# Side-chain swaps in a minibinder against endolysin

The target is endolysin.

Target sequence: MNPSIVKRCLVGAVLAIAATLPGFQQLHTSVEGLKLIADYEGCRLQPYQCDAGVWTDGIGNTSGVVPGKTITERQAAGNFITNVLRVETALARCVLVNVPQYVYDALVSLAFNVGTGNACSSTMVKFINQKRWRDACYQLPRWVYVKGIFNQGLDNRRGRELAWCLKGA

Starting binder: QRLTFEDFEEALREFLEAAAEALRERSRDDDDDGEAARDFLSRIGLAFRFFLDELEAFLREQQQ

Nothing here is measured in a lab: every structure and every outcome is a computed prediction.

## I44->L and F50->V

Both binder residues sit in helix 2. I44 rests against target A19 and T20, and F50 against target L15, V31 and K35. Introducing the pair is predicted to lower binding, so the starting design remains the incumbent.

L44 keeps only target A19, while V50 touches target G12 and K35. Valine may be too short to stand in for the ring, though either swap could be responsible.

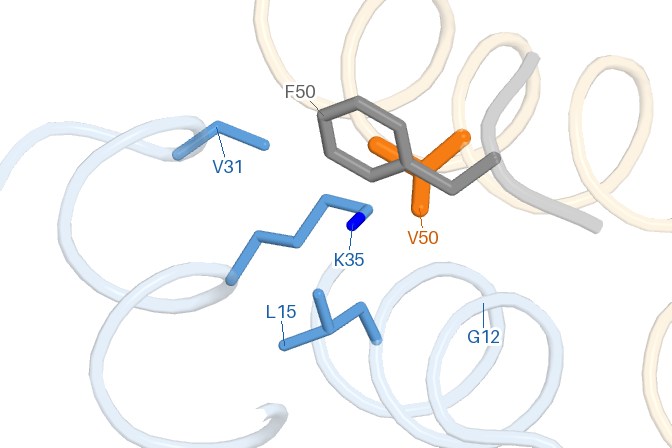
F50->V beside target G12, L15, V31 and K35, with the old side chain gray, the new one orange and target residues blue. Here and below, any dashes link polar atoms that lie close in one sampled model; the text counts only contacts that most of the models share.

## D7->I and E14->Y

In binder helix 1, D7 grazes target K7 and L10. E14 hydrogen-bonds to the backbone of target R74, close to the like-charged target E73. For predicted binding, these swaps make the mutant far inferior to the incumbent.

The mutant has no reliable pose. Removing two acids near basic target residues may cost more than relieving one repulsion gains.

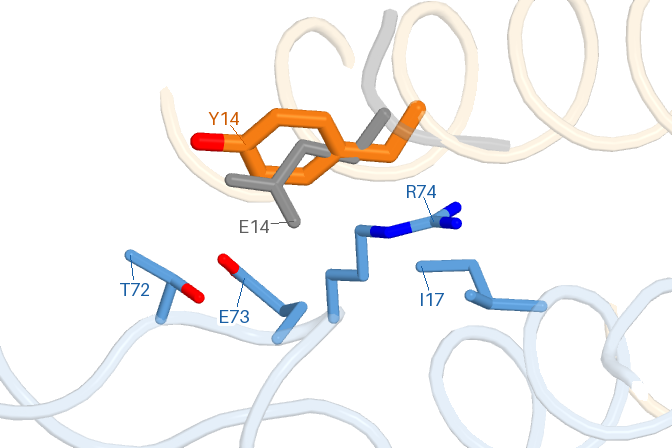
E14->Y near target I17, T72, E73 and R74.

## Q1->D and F50->E

The binder's terminal Q1 brushes target V6 and R8, while F50 lies against target L15, V31 and K35. The predicted call on these swaps: they sharply reduce binding.

No dependable placement emerges. A charge against leucine and valine is plausibly costly, although D1 may contribute.

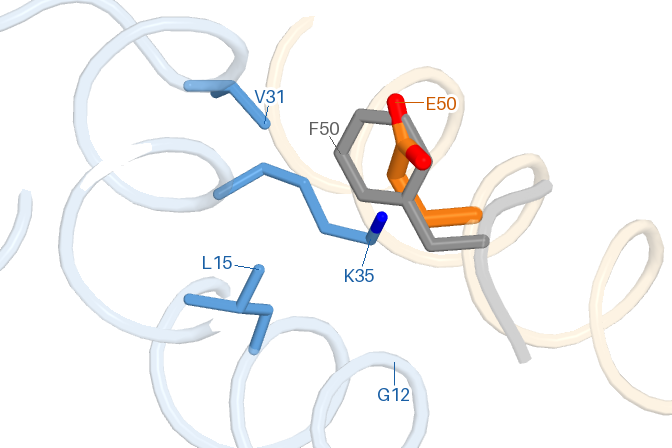
F50->E with target G12, L15, V31 and K35.

## R43->I and F50->Y

Binder R43, in helix 2, leans on target F24 and Q25, and F50 meets target L15, V31 and K35. Summary for the pair: a neutral change in predicted binding, and the incumbent stays.

I43 retains only target F24, and Y50 only target K35. Tyrosine may be tolerated because it preserves the six-membered ring, but the contacts do not explain why the losses cost so little.

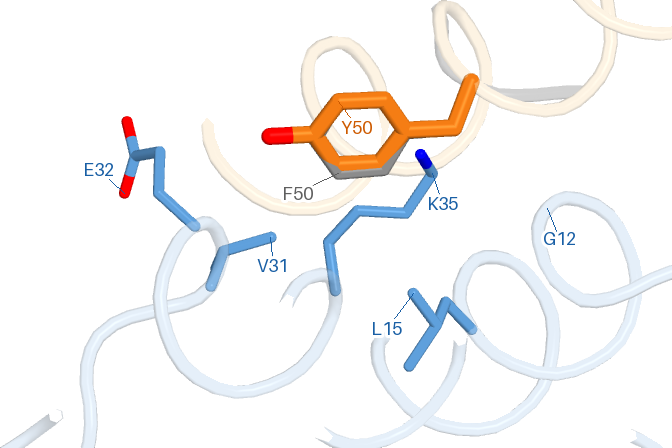
F50->Y among target G12, L15, V31, E32 and K35.

## L46->I and E54->Q

On binder helix 2, L46 touches target V31 and E32. E54 touches target L10 and hydrogen-bonds to the backbone of target V11 and G12. Introducing both swaps should leave predicted binding about intact, so neither is kept.

I46 contacts target A19, F24 and V31. Q54 lies against target L10 and G12 and retains the G12 hydrogen bond. Binder I44 loses target A19 and T20, so gains and losses may cancel.

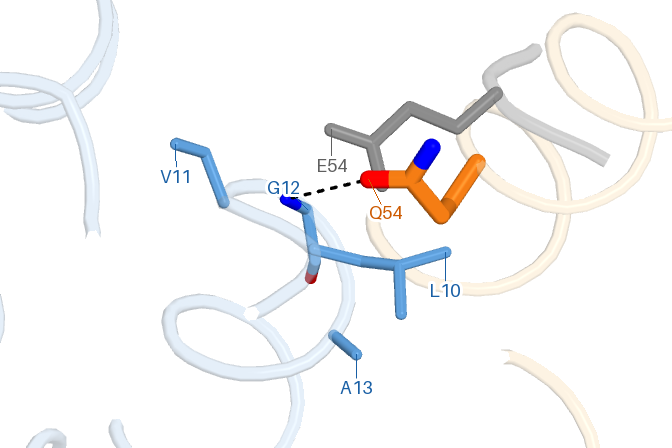
E54->Q next to target L10, V11, G12 and A13.

## F40->R and F51->E

Also in binder helix 2, F40 skims target A19 and T20, and F51 covers target G12 and A13. In terms of predicted binding, the swaps leave the mutant far behind the incumbent.

Its position on the target is uncertain. Glycine and alanine offer a surface that a flat ring can cover, but no countercharge for glutamate. That may be the problem, though R40 also replaces a ring with a charge.

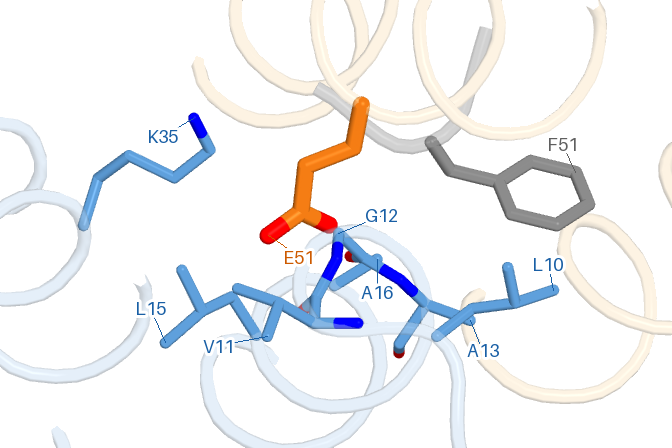
F51->E, overlaid on the earlier design's pose, with target L10 through A13, L15, A16 and K35.

## E25->R and E54->Q

Binder E25, in helix 1, has no lasting target contact. E54 touches target L10 and bonds to the backbone of target V11 and G12. Predicted call: the pair enhances binding. This mutant becomes the incumbent, carrying both swaps forward.

R25 hydrogen-bonds to the backbone of target T20 and lies against target P22. Arginine has the reach and the hydrogen-bond donors to engage a backbone carbonyl, which glutamate cannot do. Q54 repeats the contacts it makes in the neutral mutant with I46. That points toward R25, although neither swap is tested alone.

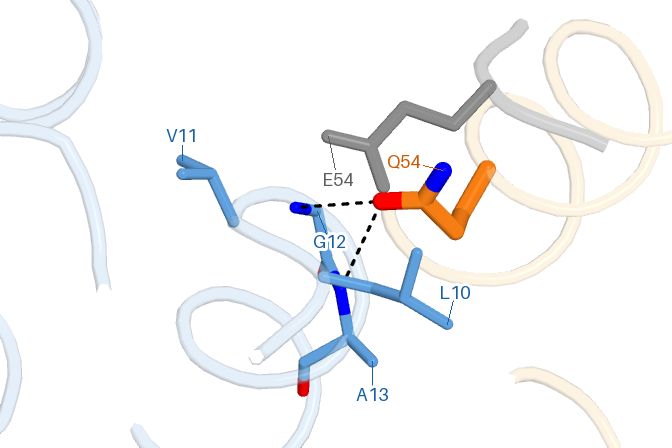
E54->Q alongside target L10, V11, G12 and A13.

## F8->L, A22->G and R25->A

In binder helix 1, F8 now only grazes target L10, and A22 target T20. R25 holds the backbone of target T20 and touches target P22. Summary for these three: a large predicted setback.

No trustworthy pose results. Alanine cannot supply arginine's side-chain hydrogen bond, and glycine tends to loosen helices, so several causes are plausible.

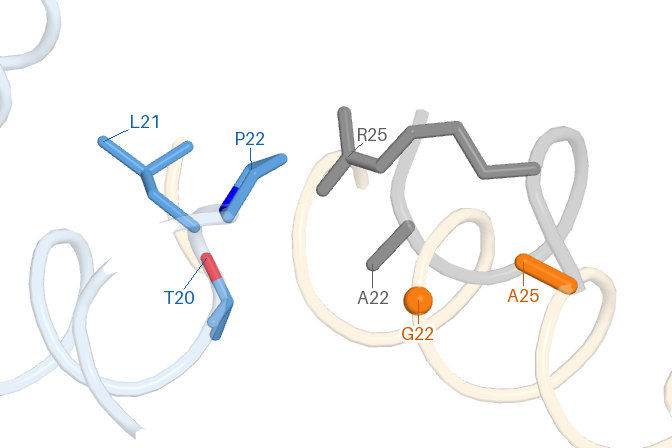
R25->A and A22->G near target T20, L21 and P22.

## F50->L and F51->Y

In the incumbent, F50 contacts target L15, A16 and V31, and F51 contacts target A13 and A16. Introducing these swaps is expected to lower binding greatly.

L50 touches only target K35, and Y51 shifts to target G12 and A13. On the other helix, binder E14 loses its packing with target E73 and R74. Disturbing the two rings may unsettle the whole binding face.

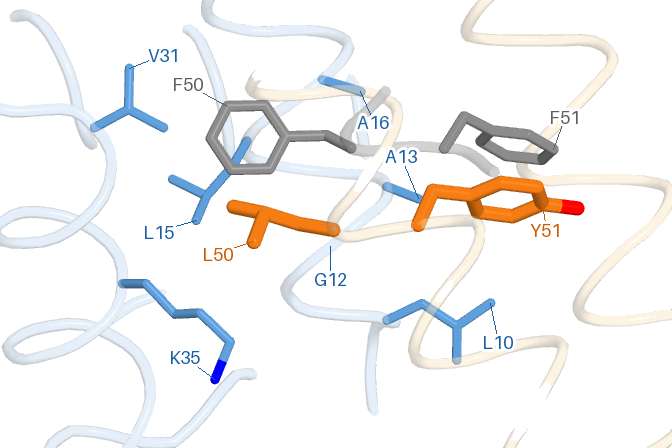
F50->L and F51->Y with target L10, G12, A13, L15, A16, V31 and K35.

## E10->A and F50->M

Binder E10, in helix 1, forms a salt bridge with target K7 while sitting near the acidic target E73. F50 covers target L15, A16 and V31. For binding, the swaps presumably make the mutant much inferior to the incumbent, by prediction.

The binder finds no convincing placement. Alanine cannot form the salt bridge, and flexible methionine may be a poor substitute for a rigid ring.

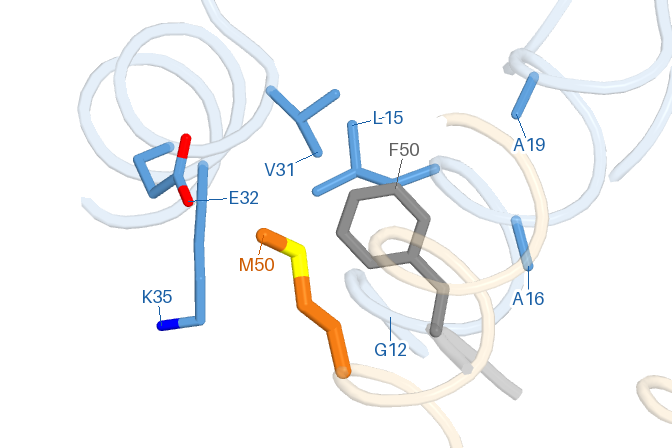
F50->M amid target G12, L15, A16, A19, V31, E32 and K35.

## E10->S, Q54->M and E61->Q

Binder E10 pairs with target K7. Q54 touches target L10 and G12, bonding to the G12 backbone, and E61, late in helix 2, brushes target R8. Predicted call: the trio reduces binding.

S10 exchanges the salt bridge for a hydrogen bond to target E73. M54 adds contact with target A13 but gives up the backbone bond, and Q61 makes no stable contact. The new interactions probably fail to repay the two lost polar links.

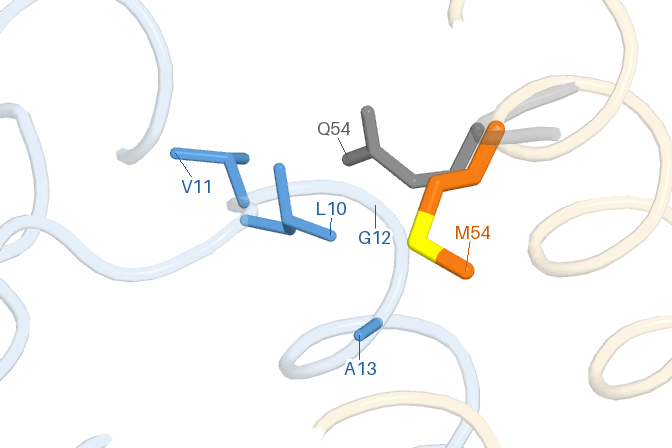
Q54->M by target L10, V11, G12 and A13.

## F15->W, A22->D and F50->Q

Binder F15, in helix 1, rests on target A16 and I17. A22 skims target T20, and F50 meets target L15, A16 and V31. Summary for this set: a major setback in predicted binding.

With no credible pose, the cause stays open. Tryptophan may crowd the target helix, while aspartate and glutamine bring polar groups to a largely nonpolar surface.

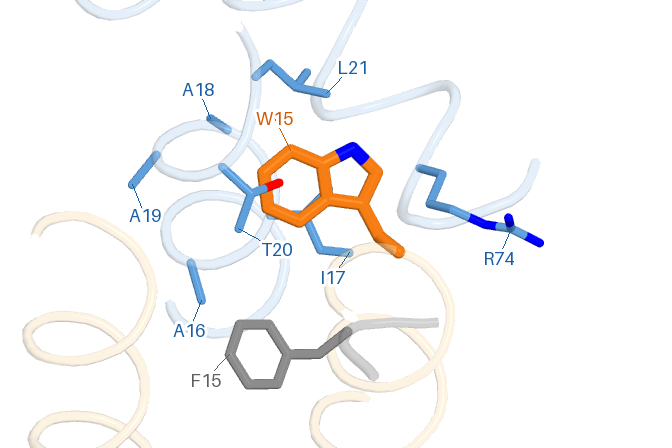
F15->W, superimposed on the earlier design's pose, with target A16 through L21 and R74.

## F8->Y and E10->D

Binder F8 lightly touches target L10, and E10 bridges to target K7. Introducing the two swaps is predicted to lower binding.

Y8 settles against target L10, but D10 has no persistent contact. Aspartate keeps the charge and is one carbon shorter, so reach seems to matter. This fits the alanine and serine mutants too, although each includes other swaps.

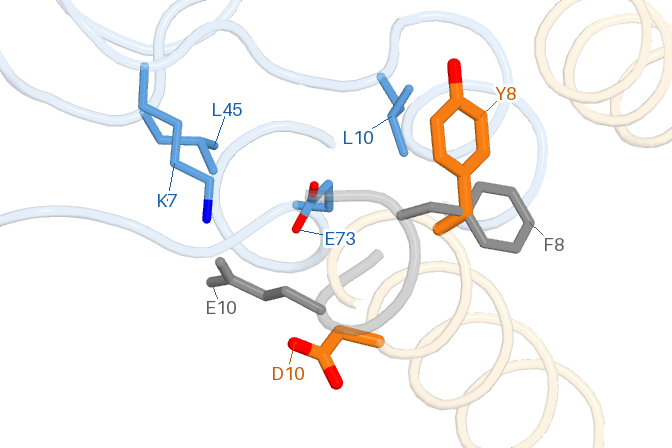
E10->D and F8->Y near target K7, L10, L45 and E73.

## A11->G and F50->W

Binder A11, in helix 1, sits against target L10, and F50 against target L15, A16 and V31. In modelled binding, these swaps put the mutant far below the incumbent.

G11 loses target L10 and only grazes target A13 and E73. W50 still reaches target L15 and V31, along with K35, while binder E14 and E17 lose their packing on target R74. The bulkier ring may shift the binder, or glycine may weaken helix 1.

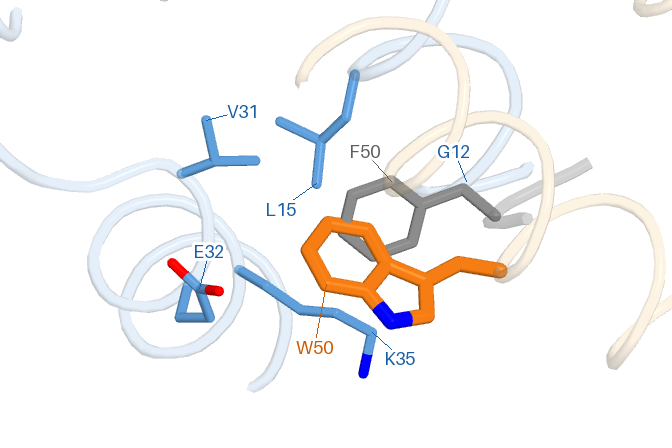
F50->W with target G12, L15, V31, E32 and K35, the old binder laid onto the new pose.

## E14->Y, R43->L and A47->E

Binder E14 now contacts target T72, E73 and R74, with hydrogen bonds to T72 and the R74 backbone and a salt bridge to R74. R43 bonds to the backbone of target A19 and T20 and touches target F24 and Q25. A47, in helix 2, faces target A16. Predicted call: these swaps severely reduce binding.

The pose is unresolved, as in the earlier Y14 mutant. Tyrosine cannot keep the salt bridge, leucine lacks arginine's donors, and glutamate may not fit where alanine does.

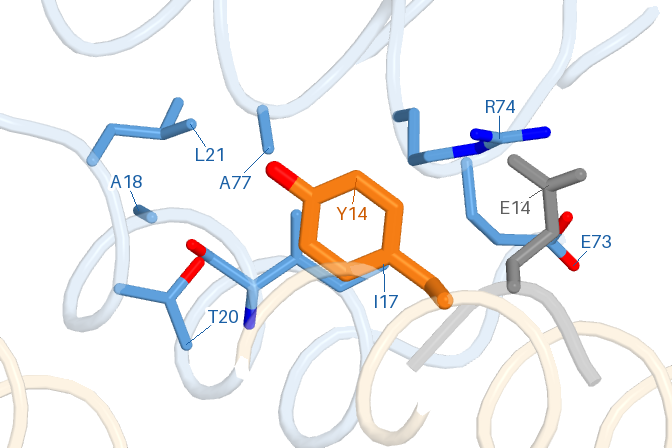
E14->Y, placed on the earlier design's pose, with target I17, A18, T20, L21, E73, R74 and A77.

## R2->P, L3->I and D7->E

In the binder's opening loop, R2 brushes target R8, and L3 contacts target R8 and L10. D7 grazes target L10. Summary for the three swaps: a predicted improvement. All are carried into the new incumbent.

P2 has no regular contact, I3 keeps target L10, and E7 lightly touches target R8 and L10. These small shifts explain little. Removing a positive charge and lengthening an acid near target R8 may help, as may proline's stiffening of the loop.

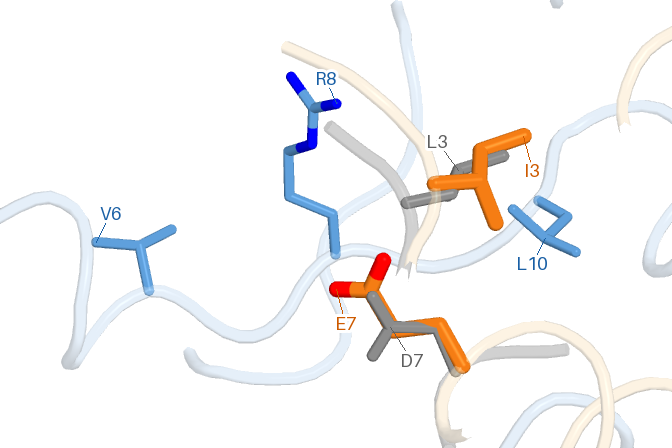
D7->E and L3->I beside target V6, R8 and L10.

## E21->D, A22->F and A37->S

Binder E21 in helix 1 and A37 in helix 2 make no sustained target contact, while A22 sits against target T20. Introducing these swaps is expected to lower binding.

D21 gains a salt bridge to target R74, F22 stays on target T20, and S37 remains out of contact. However, binder E14 and A18 lose their packing on target R74, and binder R43 shifts its backbone bonding from target A19 to L27 and T29. The new bridge or larger ring may displace better contacts.

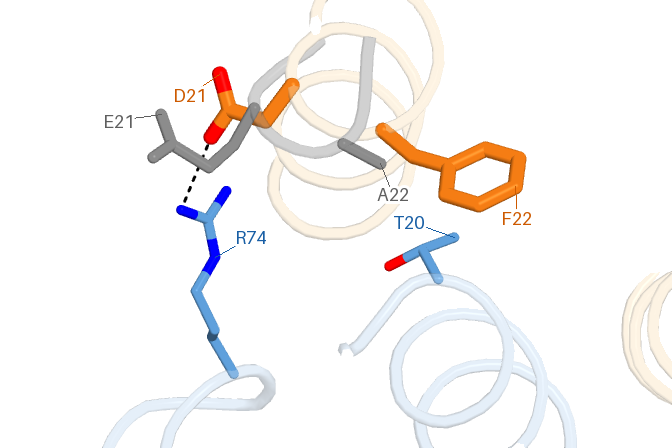
A22->F and E21->D with target T20 and R74.

## A19->L and A37->S

Binder A19, in helix 1, just reaches target T20, and A37 has no consistent contact. In terms of predicted binding, the pair makes the mutant superior to the incumbent, and both swaps are kept.

Neither new residue holds a target contact, and binder A47 loses target A19, so the contacts do not explain the gain. Leucine might improve packing between the binder's own helices, but that is conjecture.

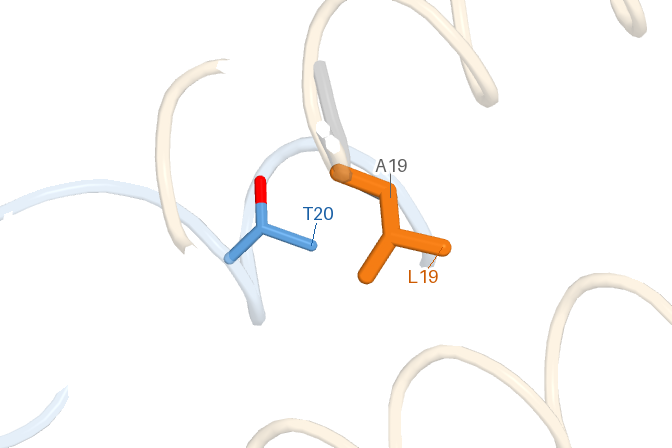
A19->L near target T20.

## The resulting design

The last mutant is the best overall. It carries R2->P, L3->I, D7->E, A19->L, E25->R, A37->S and E54->Q. Its modelled interface is confident, and it is predicted to bind far better than the starting design.

Final binder: QPITFEEFEEALREFLEALAEALRRRSRDDDDDGEASRDFLSRIGLAFRFFLDQLEAFLREQQQ

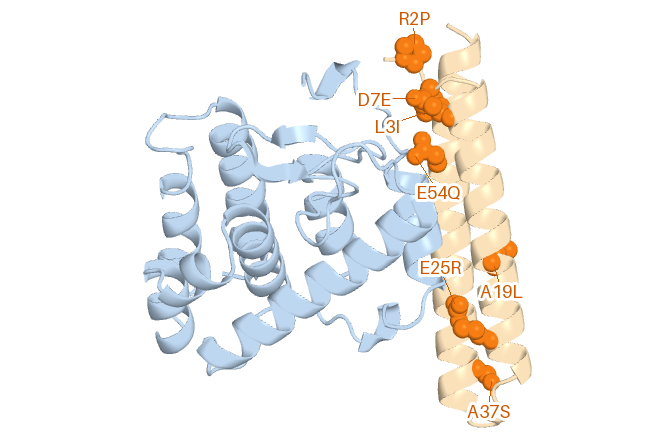
The whole final complex, with the target pale blue, the binder pale orange and side chains that differ from the start as orange spheres.

## What this target wants from a binder

The predictions favor a nonpolar center over the target helix from G12 to T20. Binder F15 covers target A16 and I17, F51 covers target A13 and A16, and F50 reaches target L15, A16 and V31. Binder L46 extends this patch to target A19, F24 and V31, with isoleucine apparently tolerated. Small alanines at binder 11, 22 and 47 fit against target L10, T20 and A16, respectively.

Around that center, the predictions favor long polar side chains. In the final model, binder E7, E10 and E14 form salt bridges with target R8, K7 and R74, respectively. Binder R25, R43 and Q54 hydrogen-bond to the target backbone at T20, A19 and G12, although position 43 also takes isoleucine in one neutral mutant.

The predictions disfavor charges in the nonpolar center, glycine in helix 1, shorter side chains at binder 10 and tyrosine at binder 14. At binder 50, they favor a six-membered aromatic ring, since only the tyrosine mutant holds level. Because every mutant combines swaps, these preferences remain inferences from predicted patterns.